The binding site on large ribosomal subunit protein uL24 poses a mixed chemical problem. Strands bearing valine, isoleucine and methionine lie beside loops rich in alanine and cysteine, with lysines and acidic residues scattered among them. A binder, here an antibody Fv, has to cover the nonpolar surface while leaving these charges paired or exposed to water. All structures and binding changes described here are computational predictions, and none has been confirmed by measurement.

Target sequence: MKQFRIRKDDKVVVIAGKDKGKIGKVLKVLPKKDGVLVEKVNMVKRHMRANPYRQQPGGIIEKEMPLDISNVMVMCDACAKATKVGYRYTEDGKKVRFCKKCNEIIG

Starting design: VH: EVQLVQSGAEVKKPGSSVKVSCKASGYSFRNSEISWVRQAPGQGLEWMGEISIYSGDTYYAQKFQGRVTITADESTSTAYMELSSLRSEDTAVYYCARTVLTRDTSITYWGQGTLVTVSS VL: NFMLTQPHSVSESPGKTVTISCTRSSGKIEHSHVQWYQQRPGSAPTTVIYRGSKRPSGVPDRFSGSIDSSSNSASLTISGLKTEDEADYYCQSSDAILNVSVFGGGTKLTVL

This is the structural model for those sequences.
Amino acid sequence: MKQFRIRKDDKVVVIAGKDKGKIGKVLKVLPKKDGVLVEKVNMVKRHMRANPYRQQPGGIIEKEMPLDISNVMVMCDACAKATKVGYRYTEDGKKVRFCKKCNEIIG
Amino acid sequence: EVQLVQSGAEVKKPGSSVKVSCKASGYSFRNSEISWVRQAPGQGLEWMGEISIYSGDTYYAQKFQGRVTITADESTSTAYMELSSLRSEDTAVYYCARTVLTRDTSITYWGQGTLVTVSS
Amino acid sequence: NFMLTQPHSVSESPGKTVTISCTRSSGKIEHSHVQWYQQRPGSAPTTVIYRGSKRPSGVPDRFSGSIDSSSNSASLTISGLKTEDEADYYCQSSDAILNVSVFGGGTKLTVL
Repeated sequence: MKQFRIRKDDKVVVIAGKDKGKIGKVLKVLPKKDGVLVEKVNMVKRHMRANPYRQQPGGIIEKEMPLDISNVMVMCDACAKATKVGYRYTEDGKKVRFCKKCNEIIG
Repeated sequence: EVQLVQSGAEVKKPGSSVKVSCKASGYSFRNSEISWVRQAPGQGLEWMGEISIYSGDTYYAQKFQGRVTITADESTSTAYMELSSLRSEDTAVYYCARTVLTRDTSITYWGQGTLVTVSS
Repeated sequence: NFMLTQPHSVSESPGKTVTISCTRSSGKIEHSHVQWYQQRPGSAPTTVIYRGSKRPSGVPDRFSGSIDSSSNSASLTISGLKTEDEADYYCQSSDAILNVSVFGGGTKLTVL
């Protein structure tokens, strides 16, 4: 399974496609689809059928649909710039991500 | 402590260029962004551009694109701003501003300013 | 790109509280860092607030900053006003994609 540099809870900006320029928090990474769900980005409306046995009224709900993960970049909190992400090891051996623009640790 | 010392005041003729220096001390120079900001007499602050020292990337305000060049020399911890094709409306105080980036902070420190006067 | 709009001037009496607004015209203000600078006449600016609400060491705690997502604005609040607070105040924010910065037009604070 592919490992992506983008993780859940990252702040990202959409850099291509119809949602270009939108910023949001990563809700989920979808490795098998090379996709990412970003909060309030790529919204669609879905019809949900009523379920009286579960006391669920029907209606229209909005939800995020996957973006291609190549269409987003991580926003570095330290320099407030969209950035590519690098890896390095701390002195205690933990692998951490760092901002390639300002060299600060992302997490 | 962070200090930014800029080069001295200059008097220039229209059509010429000016290059202002900004020598930084305190903290690692490499973990800095150096911005250039000008202030015409009686006016507000106007952002011109910046350099990210670690990456070497530069960013410029559209108004100055093509006329301004920002560089840095890590060996001397000095940033430079060069403005070409000077006009009388370029008369201003030019500031360098250094944003020191650490894990928890992004504090901006300001140089003393450099007056550039453009007159015939 | 975007603009940061500040009131041209504000005034208030010593000991009172003033709030200076900084409204962003496009793009969400909470997605970029907001800085506040104080500039006394004849002096270079100094940072009083960074990252929207944080104070550098040496800045009195009567200076505070906040972000209001619903109005897309930042605010600088100065409580217990002193005559030495009389200065111009500028907000700054950036475009998260283009990485260019913008200053607000500045606010002259008069302490009467």

Antibody residues are marked HC for the heavy chain or LC for the light chain, and unmarked residues belong to the target. Numbering is sequential along each chain. Each step mutates the best design so far and is compared with it.

Step 1 makes the mutations HC Tyr54→His + LC His31→Trp. In CDR-H2, HC Tyr54 rests against Lys100, Cys102 and Asn103, while LC His31 in CDR-L1 contacts Lys11 and Ile23 and has a backbone hydrogen bond with Lys11. This variant is predicted to bind far worse, so the starting design stays. No reliable bound arrangement emerges, leaving the cause unresolved.

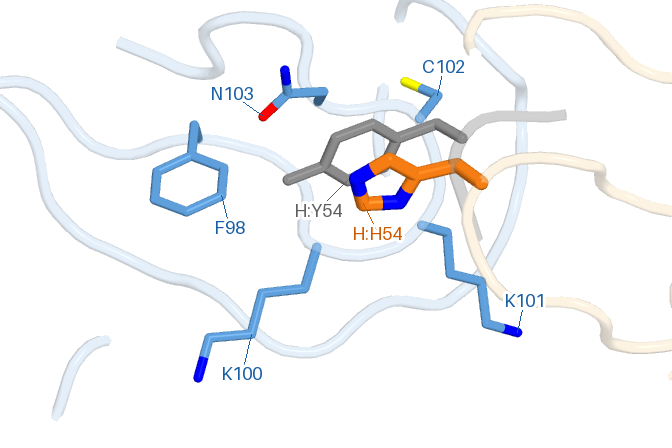
HC Tyr54→His beside target Phe98 and Lys100 to Asn103, with the old side chain gray, the new one orange and target residues blue. Each close-up shows one of several predicted models, with close polar atoms joined by dashes; the text follows the consensus of the predictions, so the two can differ.

Step 2, HC Glu50→Trp, replaces a CDR-H2 carboxylate that forms a salt bridge with Lys81. The modeled complex suggests that binding is about unchanged, and the mutation is not kept. The indole lies against Lys81, and hydrogen bonds appear elsewhere to Asn103 and the backbones of Lys101 and Ile105. These gains may offset the lost ion pair and some lost packing nearby.

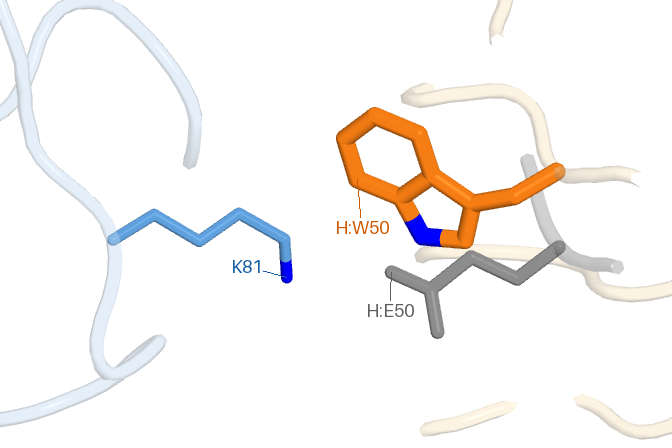
HC Glu50→Trp beside target Lys81.

Step 3 introduces HC Tyr54→Phe + LC Asn99→Ser. The tyrosine contacts Lys100, Cys102 and Asn103, and the asparagine, in CDR-L3, leans on Lys81. With both mutations in place, the target is predicted to be engaged better, making this the best design so far. HC Phe54 keeps the tyrosine's partners and adds Phe98 and Lys101, LC Ser99 stays against Lys81, and HC Ser52 gains a hydrogen bond to the Lys101 backbone. Removing the hydroxyl may let the ring settle more closely, although the step does not separate the two mutations.

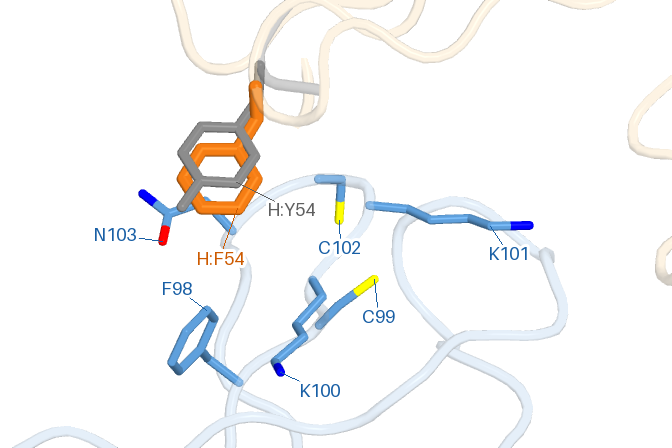
HC Tyr54→Phe with the target segment from Phe98 to Asn103.

Step 4 combines HC Ser52→Trp + HC Asp57→Glu + HC Leu101→His. In CDR-H2, the serine bonds to the Lys101 backbone and the aspartate only grazes that lysine; in CDR-H3, the leucine covers Cys79 and Cys102. As a result of these mutations, predicted affinity is gained, and all three are carried forward. HC Trp52 spans Cys79, Lys81, Lys101 and Cys102, and the longer HC Glu57 forms a salt bridge with Lys101. HC His101 retains the cysteine contacts while touching Ala78 and hydrogen bonding to its backbone. Lys81 loses its salt bridges to HC Glu33 and HC Glu50 but gains a hydrogen bond with LC Ser94. Broader packing and new polar contacts together appear to outweigh the lost ion pairs.

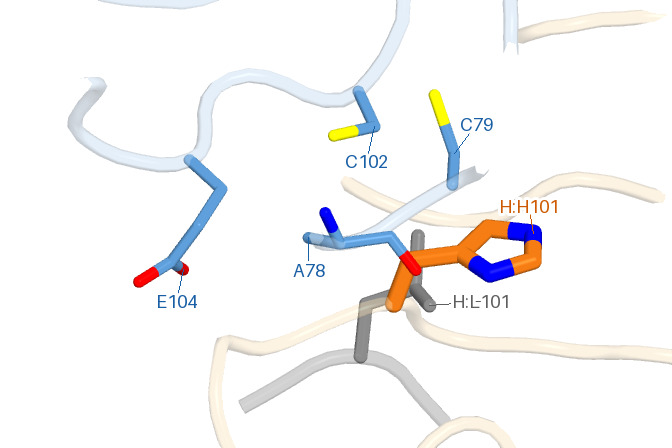
HC Leu101→His among target Ala78, Cys79, Cys102 and Glu104.

Step 5, LC His33→Leu, changes a CDR-L1 residue lying over Cys79 and Ala80. For this variant, the interface is predicted to bind slightly better, and it becomes the best design so far. Leucine covers the same residues, and an aliphatic group plausibly suits these small nonpolar side chains better than imidazole does. Hydrogen bonds also appear from HC Arg103 to the Ile106 backbone and from LC Arg51 to the Asp77 backbone.

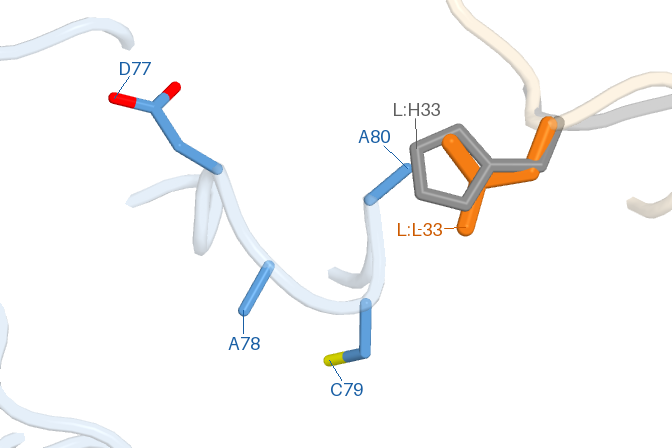
LC His33→Leu beside target Asp77, Ala78, Cys79 and Ala80.

Step 6, LC Ser99→Asn, restores the starting residue where serine contacts Lys81. The modeled complex suggests no appreciable change in binding, and serine stays. Asparagine only brushes Lys81 and Lys101, and LC Ile97 loses contact with Ile15. This tolerance hints that HC Phe54 mattered more in step 3, though the surrounding design has since changed.

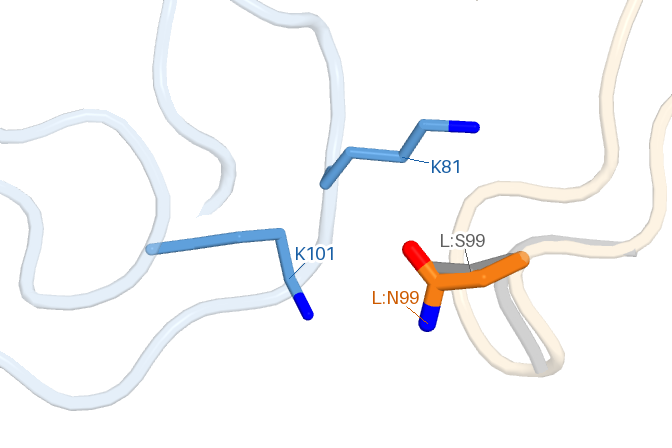
LC Ser99→Asn near target Lys81 and Lys101.

Step 7, LC Ile97→Met, alters the CDR-L3 residue seated on the strand residues Val13 and Ile15. With methionine in place, the target is predicted to be engaged worse, so isoleucine is retained. Methionine reaches the same partners, and the HC Arg103 bond to Ile106 disappears. The contacts offer no clear explanation, but a flexible, unbranched chain may fit this patch less snugly and cost more to immobilize.

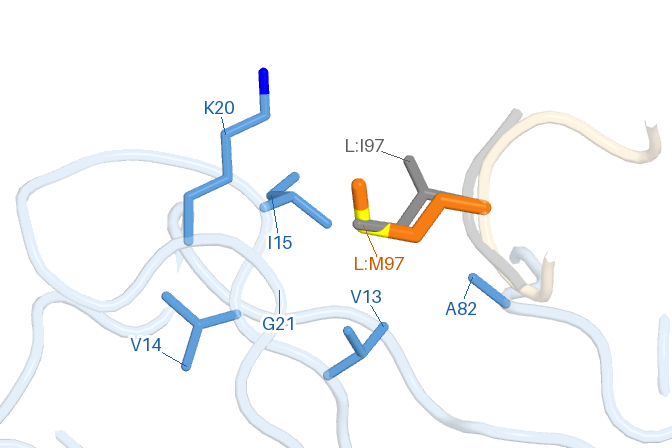
LC Ile97→Met with target Val13 to Ile15, Lys20, Gly21 and Ala82.

Step 8, LC His31→Tyr, exchanges the ring that now contacts Ile23. Predicted affinity is essentially neither gained nor lost, and histidine stays. Tyrosine also rests on Ile23, while LC Ile97 picks up Lys20 and HC Arg103 loses its bond to Ile106. Either ring seems able to provide the modest cover needed here.

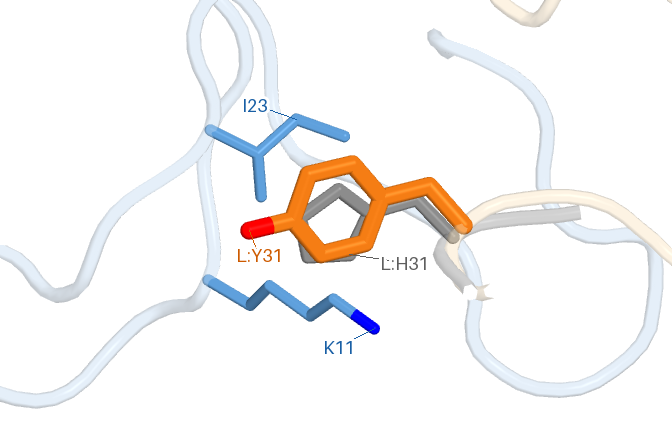
LC His31→Tyr beside target Lys11 and Ile23.

Step 9, HC Thr102→Val, swaps a hydroxyl for a methyl in a CDR-H3 residue that scarcely reaches Ala78 and Glu104. This variant is predicted to bind worse and is set aside. Valine remains marginal to Glu104, the adjacent HC His101 trades packing against Ala78 for a hydrogen bond to its backbone, and contacts with Ile106 and Ile15 are lost elsewhere. Since the two side chains are similar in size, the hydroxyl may matter for the shape or solvation of the loop.

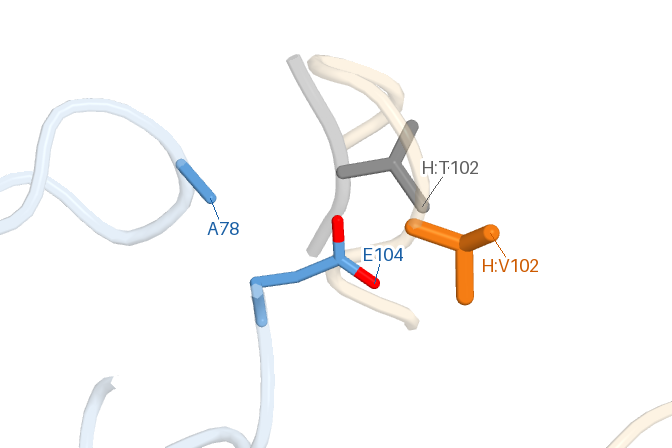
HC Thr102→Val near target Ala78 and Glu104.

Step 10 makes HC Ser55→Asp + HC His101→Lys + LC Ala96→Tyr. The CDR-H2 serine skirts Lys100 and Lys101, and the histidine sits on Ala78 and Cys79. The CDR-L3 alanine contacts Met75 and pairs backbone to backbone with Ala82. The modeled complex suggests much looser binding, and none of the mutations is kept. The tyrosine adds Val13, Ile23 and a hydrogen bond to the Gly21 backbone, but the aspartate finds no salt bridge, HC Lys101 shifts from Ala78 to Cys102, and HC Glu57 loses its ion pair. Placing a charge against the cysteines may be costly, though no single mutation can be blamed.

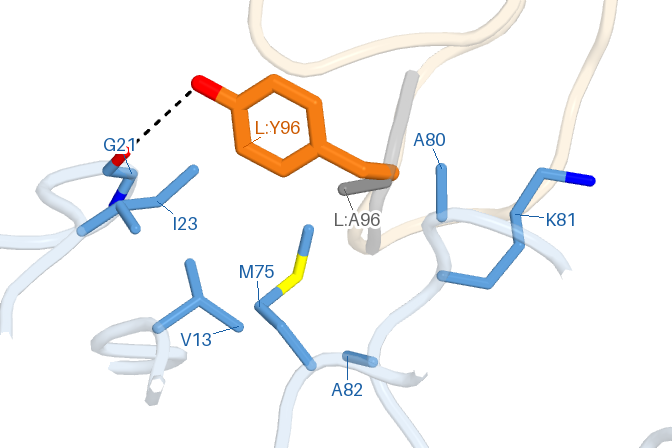
LC Ala96→Tyr among target Val13, Gly21, Ile23, Met75 and Ala80 to Ala82.

Step 11, HC His101→Leu, returns the residue over Ala78 and Cys79 to its starting identity. With leucine back, the target is predicted to be engaged worse, and histidine is retained. Leucine contacts Cys79 and Cys102 but leaves Ala78, and hydrogen bonds to Asn103 and Ile106 lapse elsewhere. This isolates a contribution from one of the step 4 mutations, perhaps because a flat, polar ring can cover Ala78 while remaining compatible with its backbone.

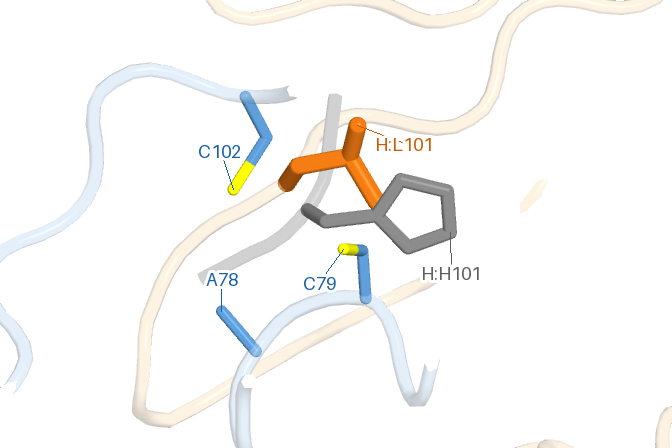
HC His101→Leu beside target Ala78, Cys79 and Cys102.

Step 12, HC Glu57→Asp, shortens the side chain that forms a salt bridge with Lys101. Computed affinity is about level as a result, and glutamate stays. Aspartate hardly reaches the lysine, against which HC Tyr59 now packs, and the arginine bonds to Ile106 and Asp77 are lost. The salt bridge thus appears to add little, as is common when water competes for both charges.

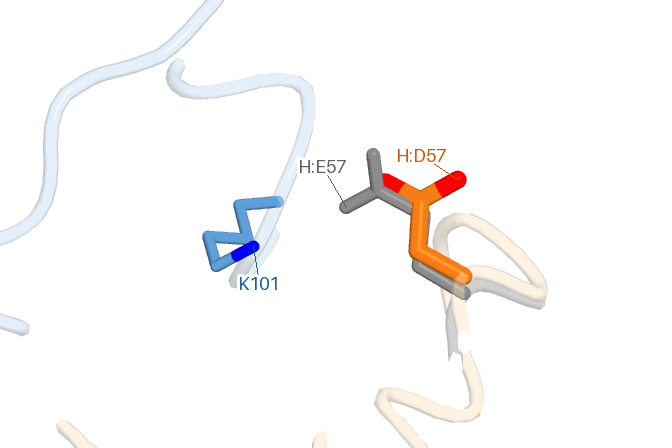
HC Glu57→Asp beside target Lys101.

Step 13, HC Arg103→Gln, replaces the CDR-H3 arginine that hydrogen bonds to the Ile106 backbone. For this variant, the interface is predicted to bind much as before, and arginine stays. Glutamine makes only glancing contact with Asp77, Ala78, Glu104 and Ile105, while HC His101 gains a bond to the Ala78 backbone. The Ile106 bond seems dispensable, so its loss alone is unlikely to explain the earlier setbacks.

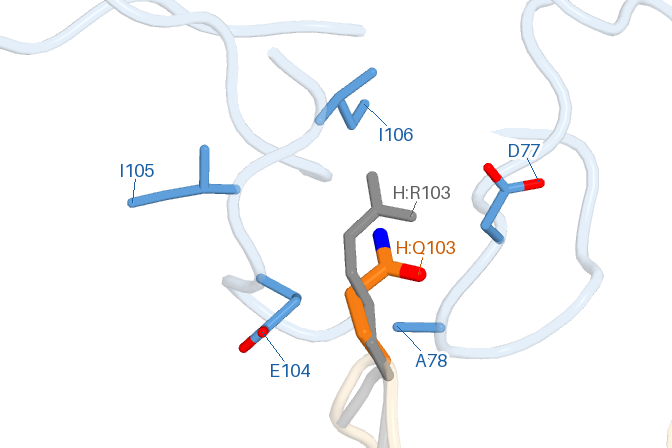
HC Arg103→Gln with target Asp77, Ala78 and Glu104 to Ile106.

Step 14 combines HC Ser106→Ile + LC Asp95→Gln + LC Ser99→Gln. HC Ser106 in CDR-H3 lies at the fringe of Ala78; in CDR-L3, LC Asp95 grazes Lys81 and LC Ser99 rests against it. Modeling suggests that binding loosens greatly, and the set is discarded. The antibody cannot be placed on the target with confidence, so crowding by the larger side chains is only a conjecture.

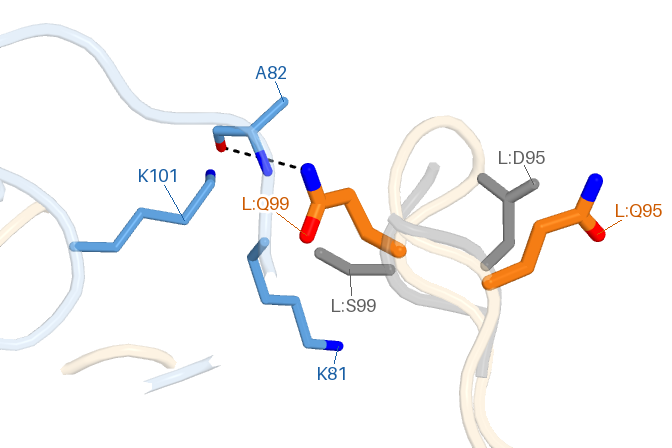
LC Asp95→Gln + LC Ser99→Gln near target Lys81, Ala82 and Lys101.

Step 15 introduces HC Phe54→Thr + LC Leu33→Trp + LC Arg51→Asp. The phenylalanine contacts Phe98, Lys100 and Asn103, the leucine covers Cys79 and Ala80, and the CDR-L2 arginine hydrogen bonds to the backbones of Asp77 and Ala78. With these mutations in place, predicted engagement is far worse, and none is adopted. There is no dependable complex to inspect. Loss of an aromatic face, added bulk over small residues and a carboxylate near Asp77 are all possible causes.

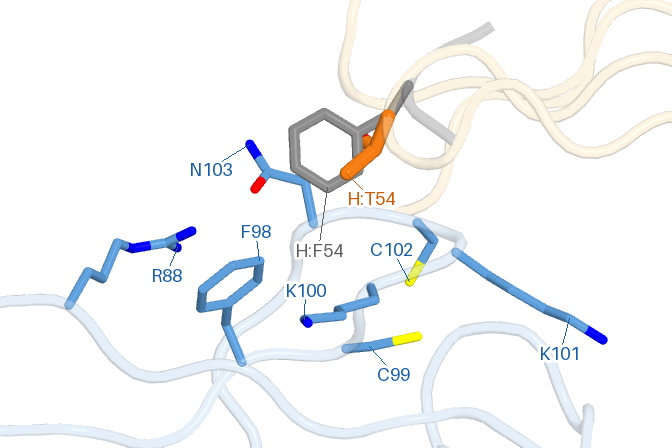
HC Phe54→Thr with target Arg88 and Phe98 to Asn103.

Step 16 makes HC Thr102→Lys + HC Ser106→Tyr + LC Arg51→Thr. The threonine lightly touches Ala78 and Glu104, the serine skims Ala78, and the arginine holds the backbones of Asp77 and Ala78. Much predicted affinity is lost as a result, and the variant is dropped. HC Tyr106 now occupies Ala78 and Cys79, both of which HC His101 relinquishes. LC Thr51 has no persistent target contact, and HC Lys102 forms no salt bridge with Glu104. Displacement of the histidine and loss of the arginine's bonds could each contribute.

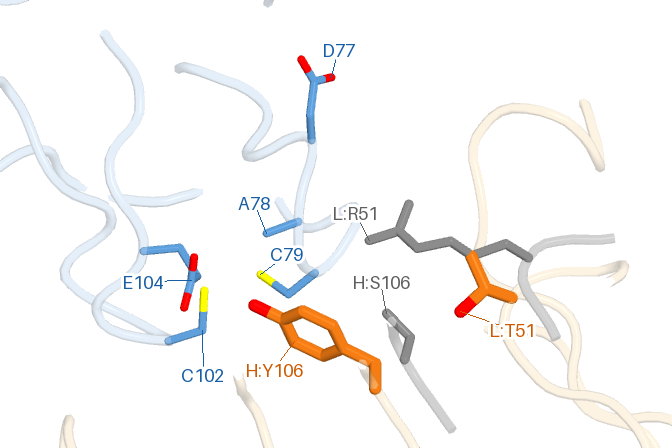
HC Ser106→Tyr + LC Arg51→Thr around target Asp77 to Cys79, Cys102 and Glu104.

Step 17, HC Trp52→His + HC Thr102→Arg, changes the indole spanning Cys79, Lys81, Lys101 and Cys102 and the threonine bordering Ala78 and Glu104. This variant is predicted to bind worse and is not kept. HC His52 contacts only Lys81, to which it hydrogen bonds, and HC Arg102 stays peripheral to Glu104. HC Glu33 regains its salt bridge with Lys81 as HC Glu57 loses its own with Lys101. The smaller ring probably cannot bridge the two target loops, although step 9 shows that replacing the threonine can itself carry a cost.

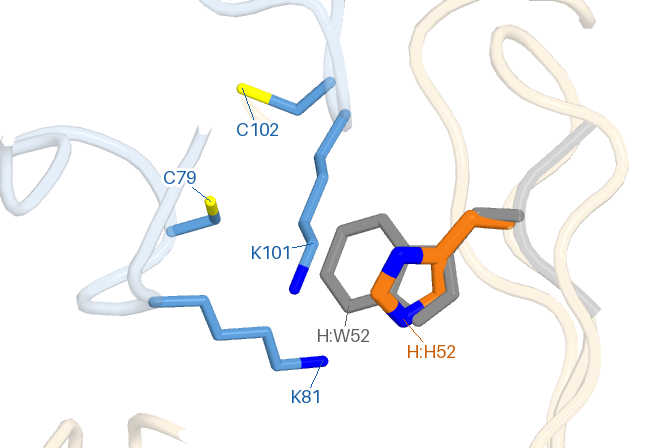
HC Trp52→His among target Cys79, Lys81, Lys101 and Cys102.

Step 18, LC Asp95→Trp + LC Ala96→Trp, changes neighbors in CDR-L3. The aspartate just reaches Lys81, and the alanine touches Met75 and pairs with the Ala82 backbone. The modeled complex suggests looser binding, so both original residues stay. LC Trp95 makes a backbone hydrogen bond with Lys81, and LC Trp96 adds Ile23 to the alanine's contacts, while LC Ile97 loses Ile15. Contacts are mostly gained and do not explain the result; accommodating adjacent indoles may strain the loop.

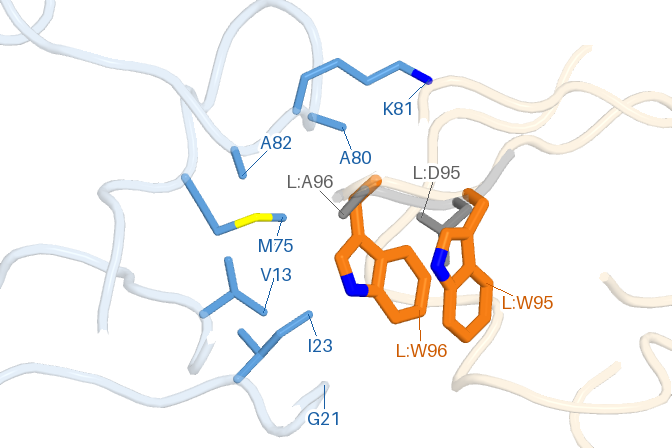
LC Asp95→Trp + LC Ala96→Trp with target Val13, Gly21, Ile23, Met75 and Ala80 to Ala82.

Step 19 combines HC Phe54→Tyr + HC Thr102→Phe + LC Ile97→Gln. The phenylalanine lies against Phe98, Lys100 and Asn103, the threonine borders Ala78 and Glu104, and the isoleucine covers Val13 and Ile15. With these in place, the target is predicted to be engaged far worse, and the set is rejected. HC Tyr54 keeps the same partners and HC Phe102 only brushes Glu104. LC Gln97 keeps Val13 and bonds to the Val14 backbone but leaves Ile15, while HC Trp52 loses Cys102 and HC His101 loses Ala78. An amide on a nonpolar patch and a disturbed CDR-H3 are plausible causes, consistent with steps 7 and 9, but their shares are unknown.

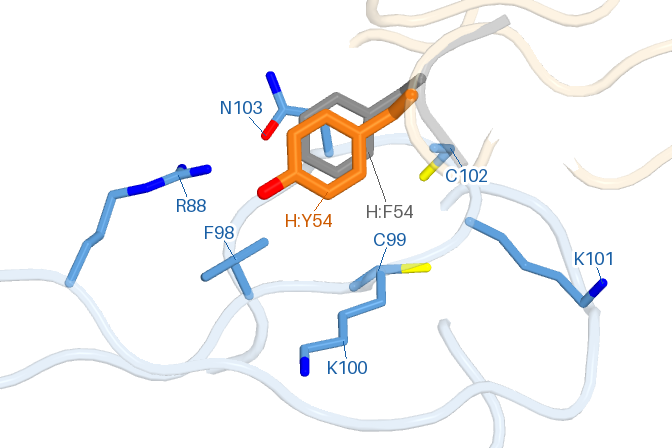
HC Phe54→Tyr with target Arg88 and Phe98 to Asn103.

The best design overall is the one from step 5, carrying HC Ser52→Trp + HC Tyr54→Phe + HC Asp57→Glu + HC Leu101→His + LC His33→Leu + LC Asn99→Ser. It is predicted to bind far better than the starting design, with moderate confidence in the modeled interface.

Final design: VH: EVQLVQSGAEVKKPGSSVKVSCKASGYSFRNSEISWVRQAPGQGLEWMGEIWIFSGETYYAQKFQGRVTITADESTSTAYMELSSLRSEDTAVYYCARTVHTRDTSITYWGQGTLVTVSS VL: NFMLTQPHSVSESPGKTVTISCTRSSGKIEHSLVQWYQQRPGSAPTTVIYRGSKRPSGVPDRFSGSIDSSSNSASLTISGLKTEDEADYYCQSSDAILSVSVFGGGTKLTVL

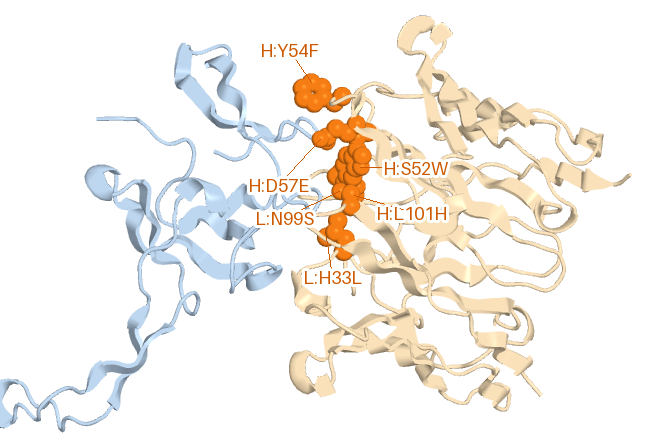
The final complex, with the target pale blue, the binder pale orange and side chains that differ from the start as orange spheres.

The predictions favor close, uncharged cover of the target's cysteine-bearing loops. Single mutations support histidine over leucine at HC 101, against Ala78 and Cys79, and slightly favor leucine over histidine at LC 33, against Cys79 and Ala80. They also support the branched LC Ile97 on Val13 and Ile15, and the small, polar HC Thr102 despite its scant direct contact. Evidence from combined mutations, which is less certain, favors a broad aromatic at HC 52 to span the loops, phenylalanine at HC 54 beside Phe98, arginine at LC 51 to bond with the Asp77 and Ala78 backbones, and a small residue at LC 96 beside Met75.

Individual salt bridges and peripheral contacts appear to matter less, since HC 50, HC 57, HC 103, LC 31 and LC 99 each tolerate the substitution tried. The changes to avoid, on these predictions, are crowding CDR-L3 or CDR-H3 with larger side chains, bringing a charge against the cysteines, and shrinking the CDR-H2 aromatics, even when the variant gains new contacts.